The target is a nuclear transport factor 2 family protein from Bacteroidota.

Target sequence: MKLKYALIPLIGLFYSCQTEADDTSSIDAFEKNSATVMAYLNGFQKESLDYDALFSENAIMLNTKIGATIDSIPIADIKLMDQAEWDLYDFEILGEINLLPGVNSKTKKVDGSVRYYGTWRTTKAATDSTPEIQTDVRLYESFDFDEAGKIRYQQFYGDLTASDNILEGK

Starting binder: DEEERERNAFRSAYQELLDAINNSDSASDERKEELRKALKSAFARGFRTGNIGKYASAFLEVYEALRRS

The predicted pose of the binder on its target:
């Protein structure tokens, strides 16, 4: 009887180590998916993305503006939007790029998703008649992945409207 | 699907107007670049904000400016 109760705590500790093996599998997925996010973040700054390599065919960007009539933006429109933004501005991440494992809101476990917090500098180049304009915005970006490790969902949170207004003189 | 139709109409209007700017015989190169930048700004913001109606009116302003060039 007493020896059985003493062994139960030891078995519980052993199961805790086995539970860490499950967490390790999700952390391995996070590390692989982090390489994809790093390629995206660096490629966006270089204004060159291999969308087929990085994004699922059915990938979407979720719109975060309150009152938006368009809730999601499919990959074909993301490509056009990105090109338009690159034609207008230069983009730079300030500081170290730190990626964090995401936690699933329903299971409360690490699920291979990637979270990014950072500061983006957007630059509108000077012209003969206008000065250079820069904005620095803290952004949160959330990335979810398909079974092949390609980005399936992307979200942005930050004061993007204020940045756009400053860049365009509003 | 109404949302998809709205996105497609907005994208098509953008592409048609961009082509019209690029193919204009009467607008100067400097004027074309100014109009392209205004158009691209409205396009990107329309999708980013989800407020296509507001930025579609900016397309009309670009169109009228091109016609007067």
């Amino acid at each position: 009887m007493k020896l059985k109760y003493a062994l139960i705590p030891l078995i519980g500790l052993f199961y805790s180590c086995q539970t860490e093996a499950d967490d390790t599998s999700s952390i391995d997925a996070f590390e692989k998916n982090s390489a994809t996010v790093m390629a995206y973040l660096n490629g966006f700054q270089k204004e060159s993305l291999d969308y087929d390599a990085l994004f699922s065919e059915n990938a979407i960007m979720l719109n975060t503006k309150i009152g938006a009539t368009i809730d999601s933006i499919p990959i074909a429109d993301i490509k056009l939007m990105d090109q338009a933004e690159w034609d207008l501005y230069d983009f730079e991440i300030l500081g170290e790029i730190n990626l964090l494992p995401g936690v699933n809101s329903k299971t409360k476990k690490v699920d291979g998703s990637v979270r990014y917090y950072g500061t983006w500098r957007t630059t509108k180049a000077a012209t003969d008649s206008t000065p250079e304009i820069q904005t620095d915005v803290r952004l949160y970006e959330s990335f979810d992945f398909d079974e092949a490790g390609k980005i399936r969902y992307q979200q942005f949170y930050g004061d993007l409207t204020a940045s756009d207004n400053i860049l365009e003189g509003k | 699907d109404e949302e998809e139709r709205e996105r497609n109409a907005f994208r098509s209007a953008y592409q048609e107007l961009l082509d019209a700017i690029n193919n204009s015989d009467s607008a100067s190169d400097e004027r074309k670049e100014e109009l392209r930048k205004a158009l691209k700004s409205a396009f990107a913001r329309g999708f980013r904000t989800g407020n296509i109606g507001k930025y579609a009116s900016a397309f009309l302003e670009v169109y009228e400016a091109l016609r007067r060039s």

All structures and effects described here come from computation, not from experiment.

## Candidate 1

The binder gets two replacements, Q to R at position 15 and R to Y at position 48. Q15 only grazes target L80, while R48 forms salt bridges with target E85 and D164 and rests against L160.

According to the prediction, the pair makes the binder much worse at holding the target. No reliable bound arrangement emerges, plausibly because tyrosine cannot replace those salt bridges, though R15 may contribute. The starting design remains the template, the best design so far.

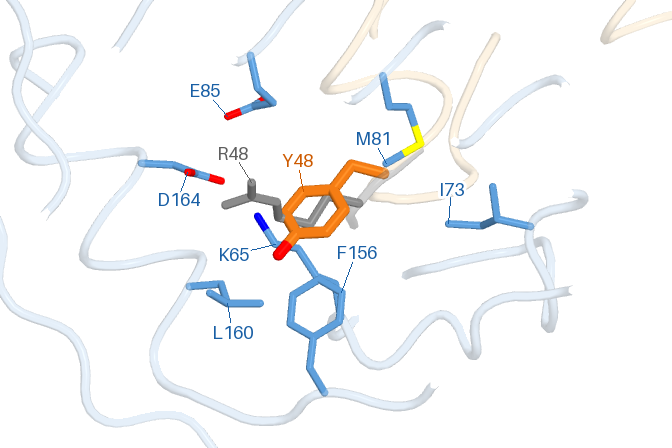
R to Y at position 48 near target E85, L160 and D164, with the old side chain gray, the new one orange and target residues blue. Here and below, any dashes link polar atoms that lie close in one sampled model; a bond that most other predictions lack is treated as absent in the text.

## Candidate 2

Next come R to H at position 7 and Y to R at position 55. In helix 1, binder R7 lies against target I70 and P74, hydrogen-bonds to the S72 backbone and pairs with D77. Binder Y55 has no lasting target contact.

The computed ranking puts this candidate far below the template, with no dependable pose. Histidine may lack the reach and charge of arginine, or losing Y55 may disturb the fold.

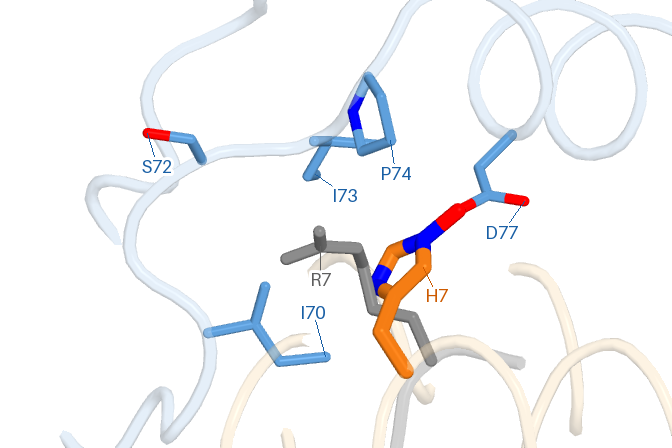
R to H at position 7, beside target I70, S72, P74 and D77.

## Candidate 3

This candidate combines R to Y at position 7 with F to D at position 47. Binder R7 reaches target I70, S72, P74 and D77. F47 rests on target I73 and D77, its backbone hydrogen-bonding to target N63.

These replacements are expected to lower affinity sharply, and the binder's placement becomes uncertain. A carboxylate beside target D77 is a likely liability, but its effect cannot be separated from losing R7.

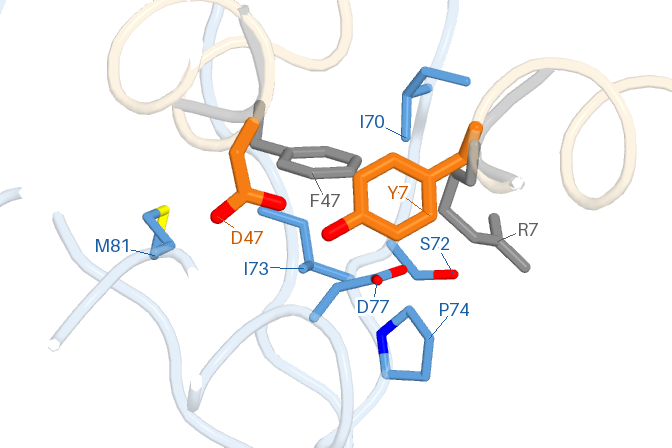
R to Y at position 7 and F to D at position 47, overlaid on the earlier pose near target I70, I73 and D77.

## Candidate 4

The replacements are E to V at position 3 and S to N at position 41. Binder E3 touches target I70 and hydrogen-bonds to the backbone of D71, despite their like charges. S41 brushes target L88, Y89 and E168.

The prediction is a weaker hold on the target. V3 still touches target I70 and N41 meets E168, but valine cannot make the backbone hydrogen bond, which may account for the drop.

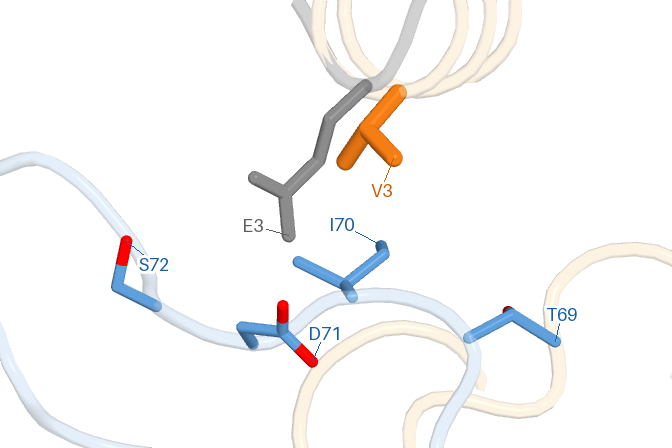
E to V at position 3, near target I70, D71 and S72.

## Candidate 5

A single replacement, R to A at position 48, changes the binder residue that bridges target E85 and D164 and leans on L160.

Modelling places it far below the template, without a trustworthy pose. This isolates R48 as important, probably because its long, positive side chain ties together two acidic residues.

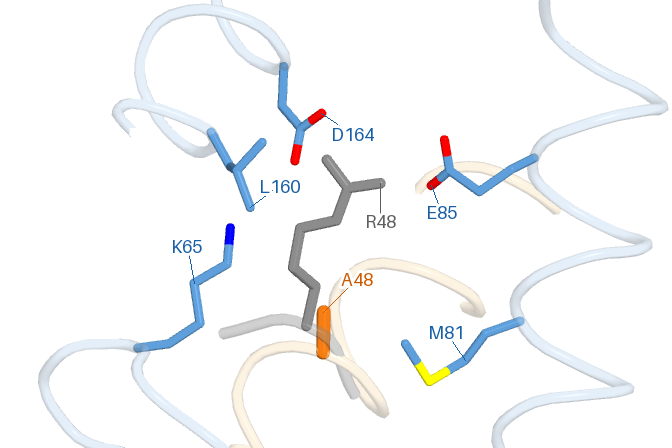
R to A at position 48, with target E85, L160 and D164.

## Candidate 6

Here the only replacement is Q to L at position 15, where the glutamine in helix 1 just skims target L80.

The change is expected to raise affinity, and this becomes the template. L15 settles against target L80, and binder E3 gains a hydrogen bond to the target's S72 backbone. A nonpolar side chain probably covers L80 better than a polar amide does.

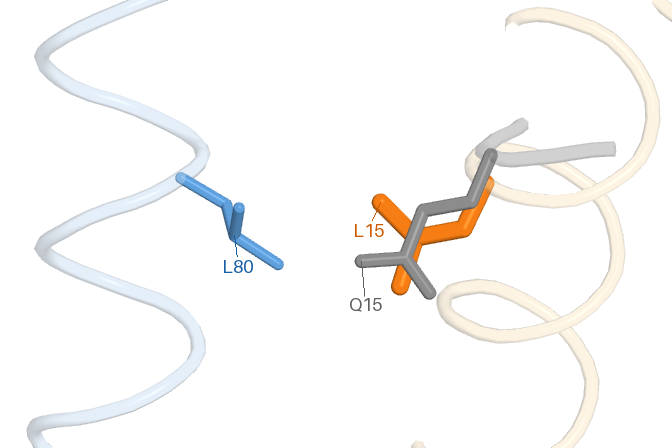
Q to L at position 15, next to target L80.

## Candidate 7

R to Y at position 7 returns, now with F to N at position 47. In this template, R7 contacts target I70, S72 and P74, and F47 contacts target N63, I70, I73 and D77.

According to the prediction, the binder holds the target far less well, and no reliable pose is found. Asparagine is neutral, so charge repulsion cannot explain both this and candidate 3. Their shared loss of the phenyl ring and of R7 is a likelier cause.

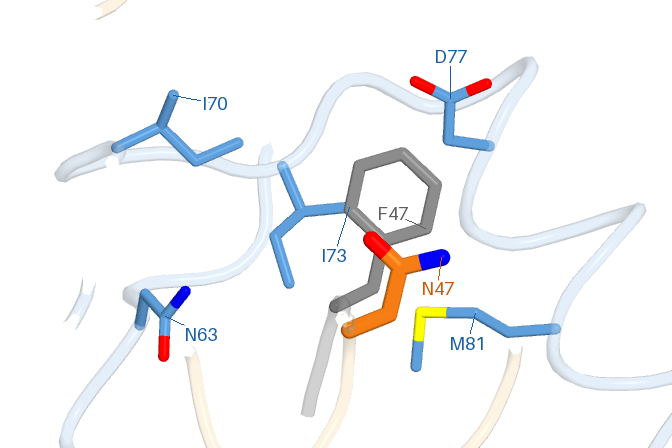
F to N at position 47, among target N63, I70, I73 and D77.

## Candidate 8

This one pairs L to I at position 15 with T to V at position 49. Binder L15 sits against target L80, while T49 lightly touches target N63 and A68.

The calculation ranks the pair far below the template. I15 hardly reaches L80, V49 only brushes the target's loop from N63 to A68, and binder E3 loses its bond to target S72. Isoleucine's branching may fit poorly here, though V49 could share the blame.

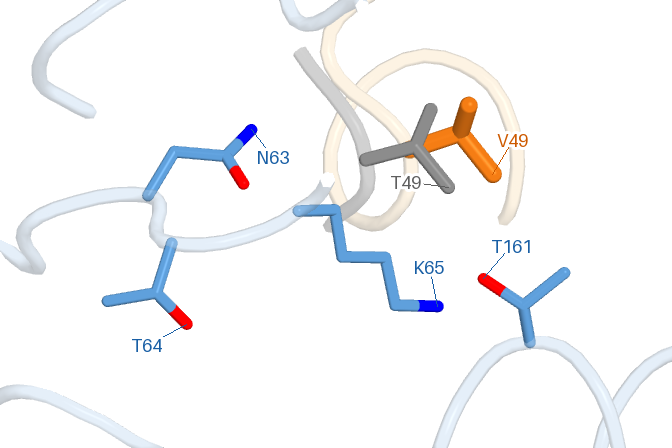
T to V at position 49, near target N63, T64 and K65.

## Candidate 9

Helix 1 takes E to L at position 3 and R to N at position 11. E3 touches target I70 and bonds to the D71 and S72 backbone. R11 lies along target D77 and L80, forming a salt bridge with D77.

Affinity is expected to fall steeply. L3 has no stable contact, and N11 keeps L80 but offers D77 only a hydrogen bond. Binder R7 leaves target I70, S72 and P74 for D71. New contacts from binder F47 and R48 to target M81 apparently cannot compensate.

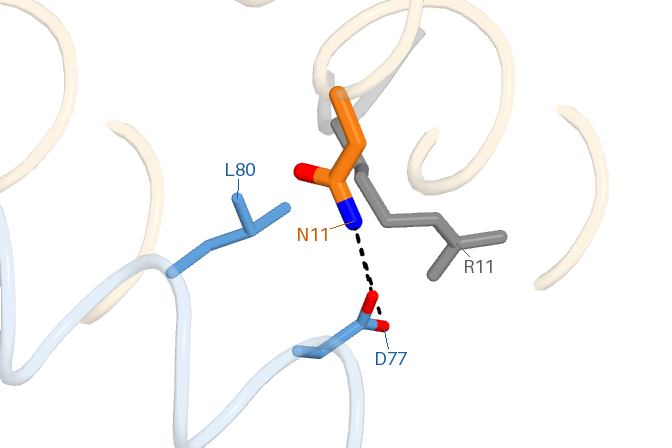
R to N at position 11, with target D77 and L80.

## Candidate 10

Helix 2 takes K to Y at position 40 and R to L at position 45. K40 lies against target A84, D87 and L88 and pairs with D87. R45 bridges target E85 and D164 and hydrogen-bonds to Y89.

The predicted hold is much weaker. Y40 keeps the same neighbours and L45 touches D164, but their salt bridges are gone, suggesting that this acidic surface prefers positive partners. Binder A44 and F47 also lose touch with target E85 and I70, respectively.

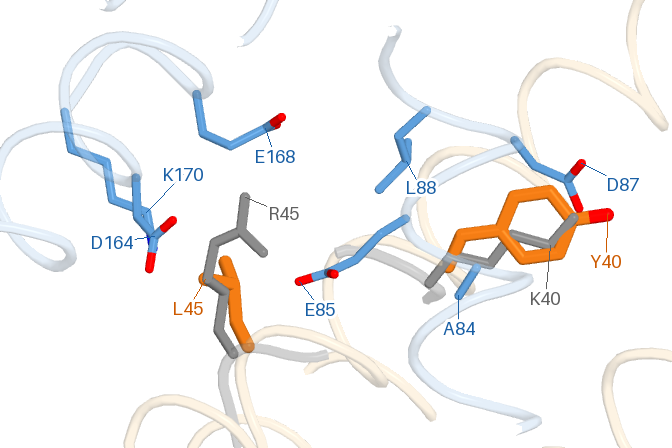
K to Y at position 40 and R to L at position 45, near target E85, D87, L88 and D164.

## Candidate 11

R to V at position 45 comes alone, changing the binder's partner for target E85, Y89 and D164.

Modelling puts it below the template. V45 scarcely reaches D164, which suggests that arginine's length and charge are useful here.

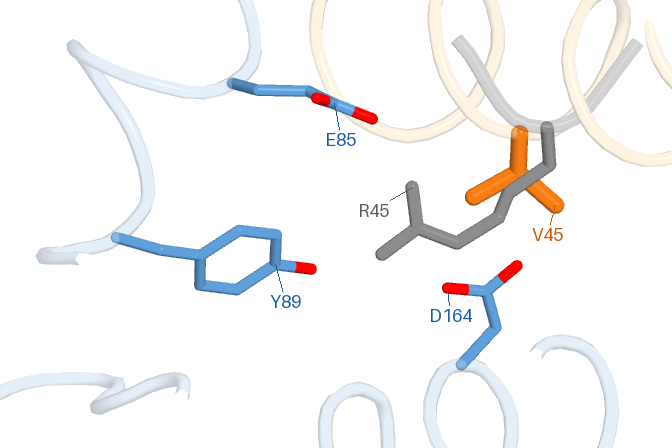
R to V at position 45, with target E85, Y89 and D164.

## Candidate 12

The replacements are E to S at position 3 and A to K at position 44. Binder E3 engages target I70, D71 and S72, while A44 sits against target E85.

A large loss of affinity is expected, and no convincing pose remains. Lysine might seem suited to E85, but its charge may be forced against nonpolar target M81 and A84. Shortening E3 could also be responsible.

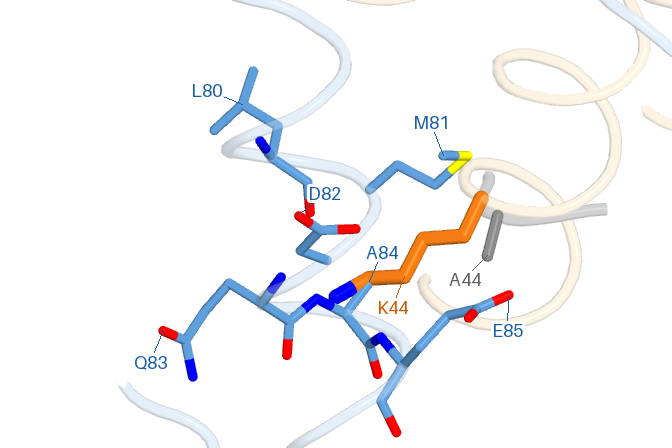
A to K at position 44, overlaid on the earlier pose near target M81, A84 and E85.

## Candidate 13

E to M at position 3 accompanies G to Q at position 50. E3 bonds to the backbone of target D71 and S72, and G50, in a binder loop, pairs backbone to backbone with target T69 and I70.

According to the prediction, the binder holds the target less well. M3 grazes target T69, Q50 rests on target A68 and T69 without those hydrogen bonds, and binder R7 loses target I70, S72 and P74. Glycine may allow a closer backbone approach, though neither replacement is isolated.

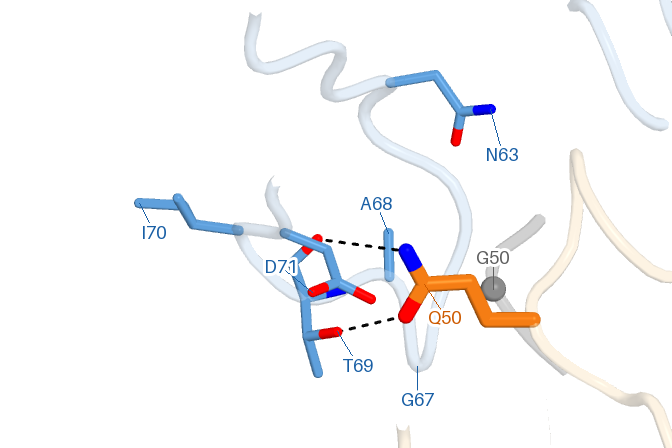
G to Q at position 50, beside target A68, T69 and I70.

## Candidate 14

R to L at position 67 alters the end of binder helix 3, where the arginine has no persistent target contact.

The computed ranking is about level with the template, which is retained. L67 makes no lasting contact either, as fits a position outside the interface.

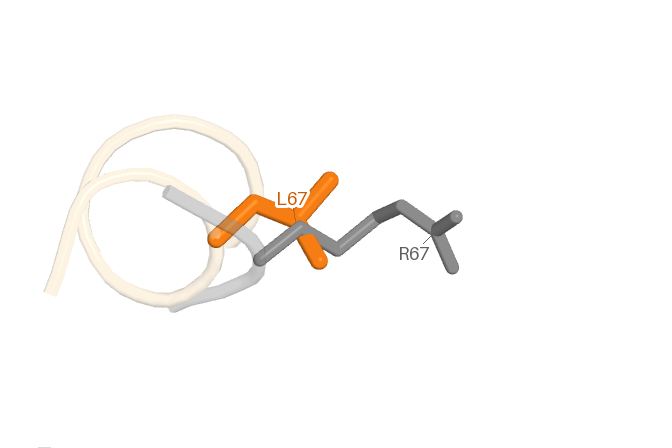
R to L at position 67, with no target residue close enough to draw.

## Candidate 15

This candidate joins E to L at position 6 with A to L at position 44. Binder E6 brushes target T69, and A44 touches target E85.

The pair is expected to raise affinity and becomes the template. L6 has no steady partner, but L44 spreads across target M81, A84 and E85. Binder F47 also gains M81, while G50 loses its bond to target I70. Fuller nonpolar packing at position 44 is the likeliest explanation, although L6 may contribute.

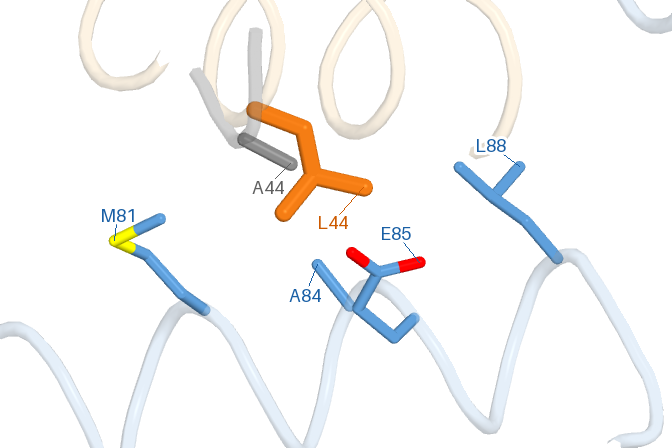
A to L at position 44, among target M81, A84, E85 and L88.

## Candidate 16

Next are E to A at position 3 and R to Q at position 11. Binder E3 contacts target I70, D71 and S72, while R11 pairs with target D77 and touches L80.

Modelling places this far below the template. A3 loses contact, Q11 keeps only L80, and binder R7, L15 and K40 each lose some packing. Binder S41, R48 and T49 gain contacts with target E168, M81 and T69, respectively, but these seemingly cannot replace the polar anchors of helix 1.

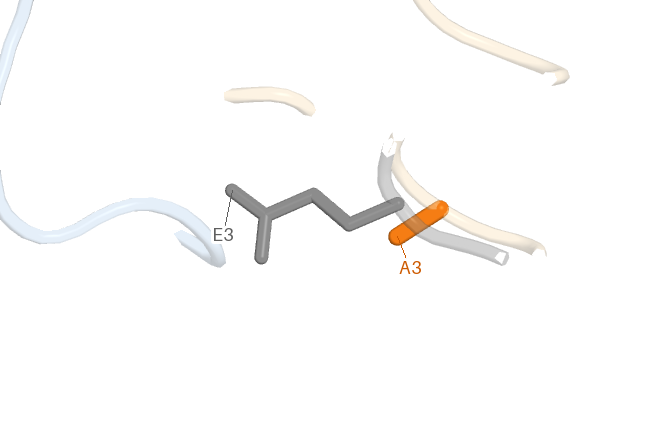
E to A at position 3, with the old binder overlaid on the new pose and no target residue in drawing range.

## Candidate 17

Helix 3 receives F to A at position 59 and E to A at position 61. Neither original residue consistently touches the target.

Affinity is expected to drop sharply. The alanines make no steady contact either, so the interface does not explain this. Removing F59 might weaken the binder's own core.

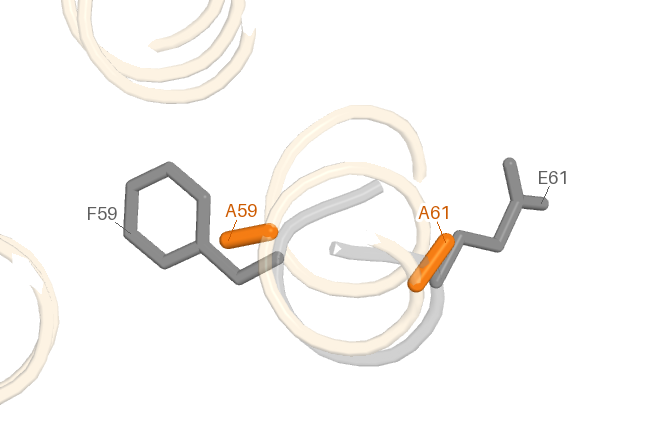
F to A at position 59 and E to A at position 61, with no target residue nearby.

## Candidate 18

The replacements are R to D at position 45 and F to Y at position 47. In this template, R45 touches target D164 and sits near the like-charged K170. F47 contacts target N63, I70, I73, D77 and M81.

The prediction is a poorer hold. D45 forms a salt bridge with K170 and Y47 hydrogen-bonds to D77, but they give up D164 and I70. Binder E3 also loses its bond to target S72, and R11 its packing against D77. The new polar contacts apparently do not repay those losses.

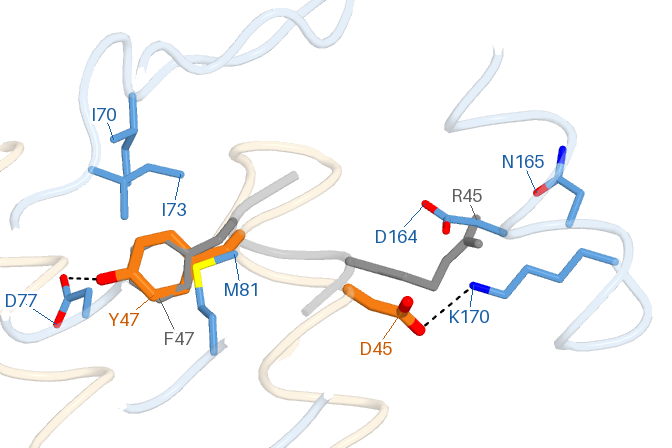
R to D at position 45 and F to Y at position 47, near target I70, D77, D164 and K170.

## Candidate 19

N to D at position 51 comes with A to K at position 58. Binder loop residue N51 skims target T69, and A58 in helix 3 has no regular target contact.

The calculation ranks this above the template, so both replacements are kept. Neither new residue steadily touches the target, leaving the gain unexplained by contacts. An aspartate just before helix 3 could stabilize that helix, but this is conjecture.

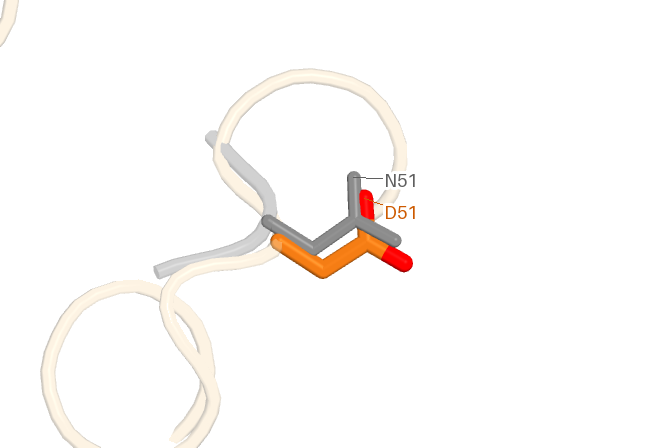
N to D at position 51, with no target residue near enough to show.

## What the predictions favor

The best design is candidate 19, predicted to be far better than the start. It carries E to L at position 6, Q to L at position 15, A to L at position 44, N to D at position 51 and A to K at position 58.

Final binder: DEEERLRNAFRSAYLELLDAINNSDSASDERKEELRKALKSAFLRGFRTGDIGKYASKFLEVYEALRRS

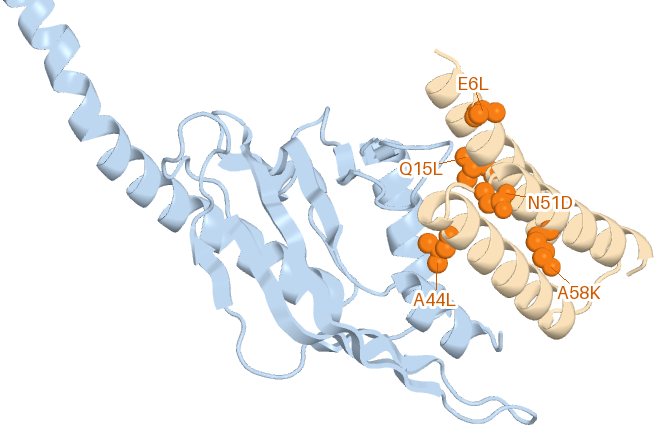
The final complex, with the target pale blue, the binder pale orange and side chains that differ from the start as orange spheres.

The predictions favor long, positive binder side chains facing the target's acids: R11 at D77, K40 at D87, R45 at D164 and E168, and R48 at E85 and D164. Single replacements support R48 most strongly and R45 plainly, while the evidence for the others comes from pairs.

Between these charges, the models prefer nonpolar packing. Binder L15 covers target L80, L44 covers M81 and A84, and F47 spans I70, I73 and M81. Binder F43 and I52 add packing but are never varied. The target's backbone from T69 to S72 is held by binder E3, R7 and G50, and every candidate changing one of them ranks lower, always with a second replacement present.

The predictions argue against removing those salt bridges, putting lysine at position 44 or small polar residues at position 47, and assuming that helix 3 can be trimmed freely because most of it misses the target.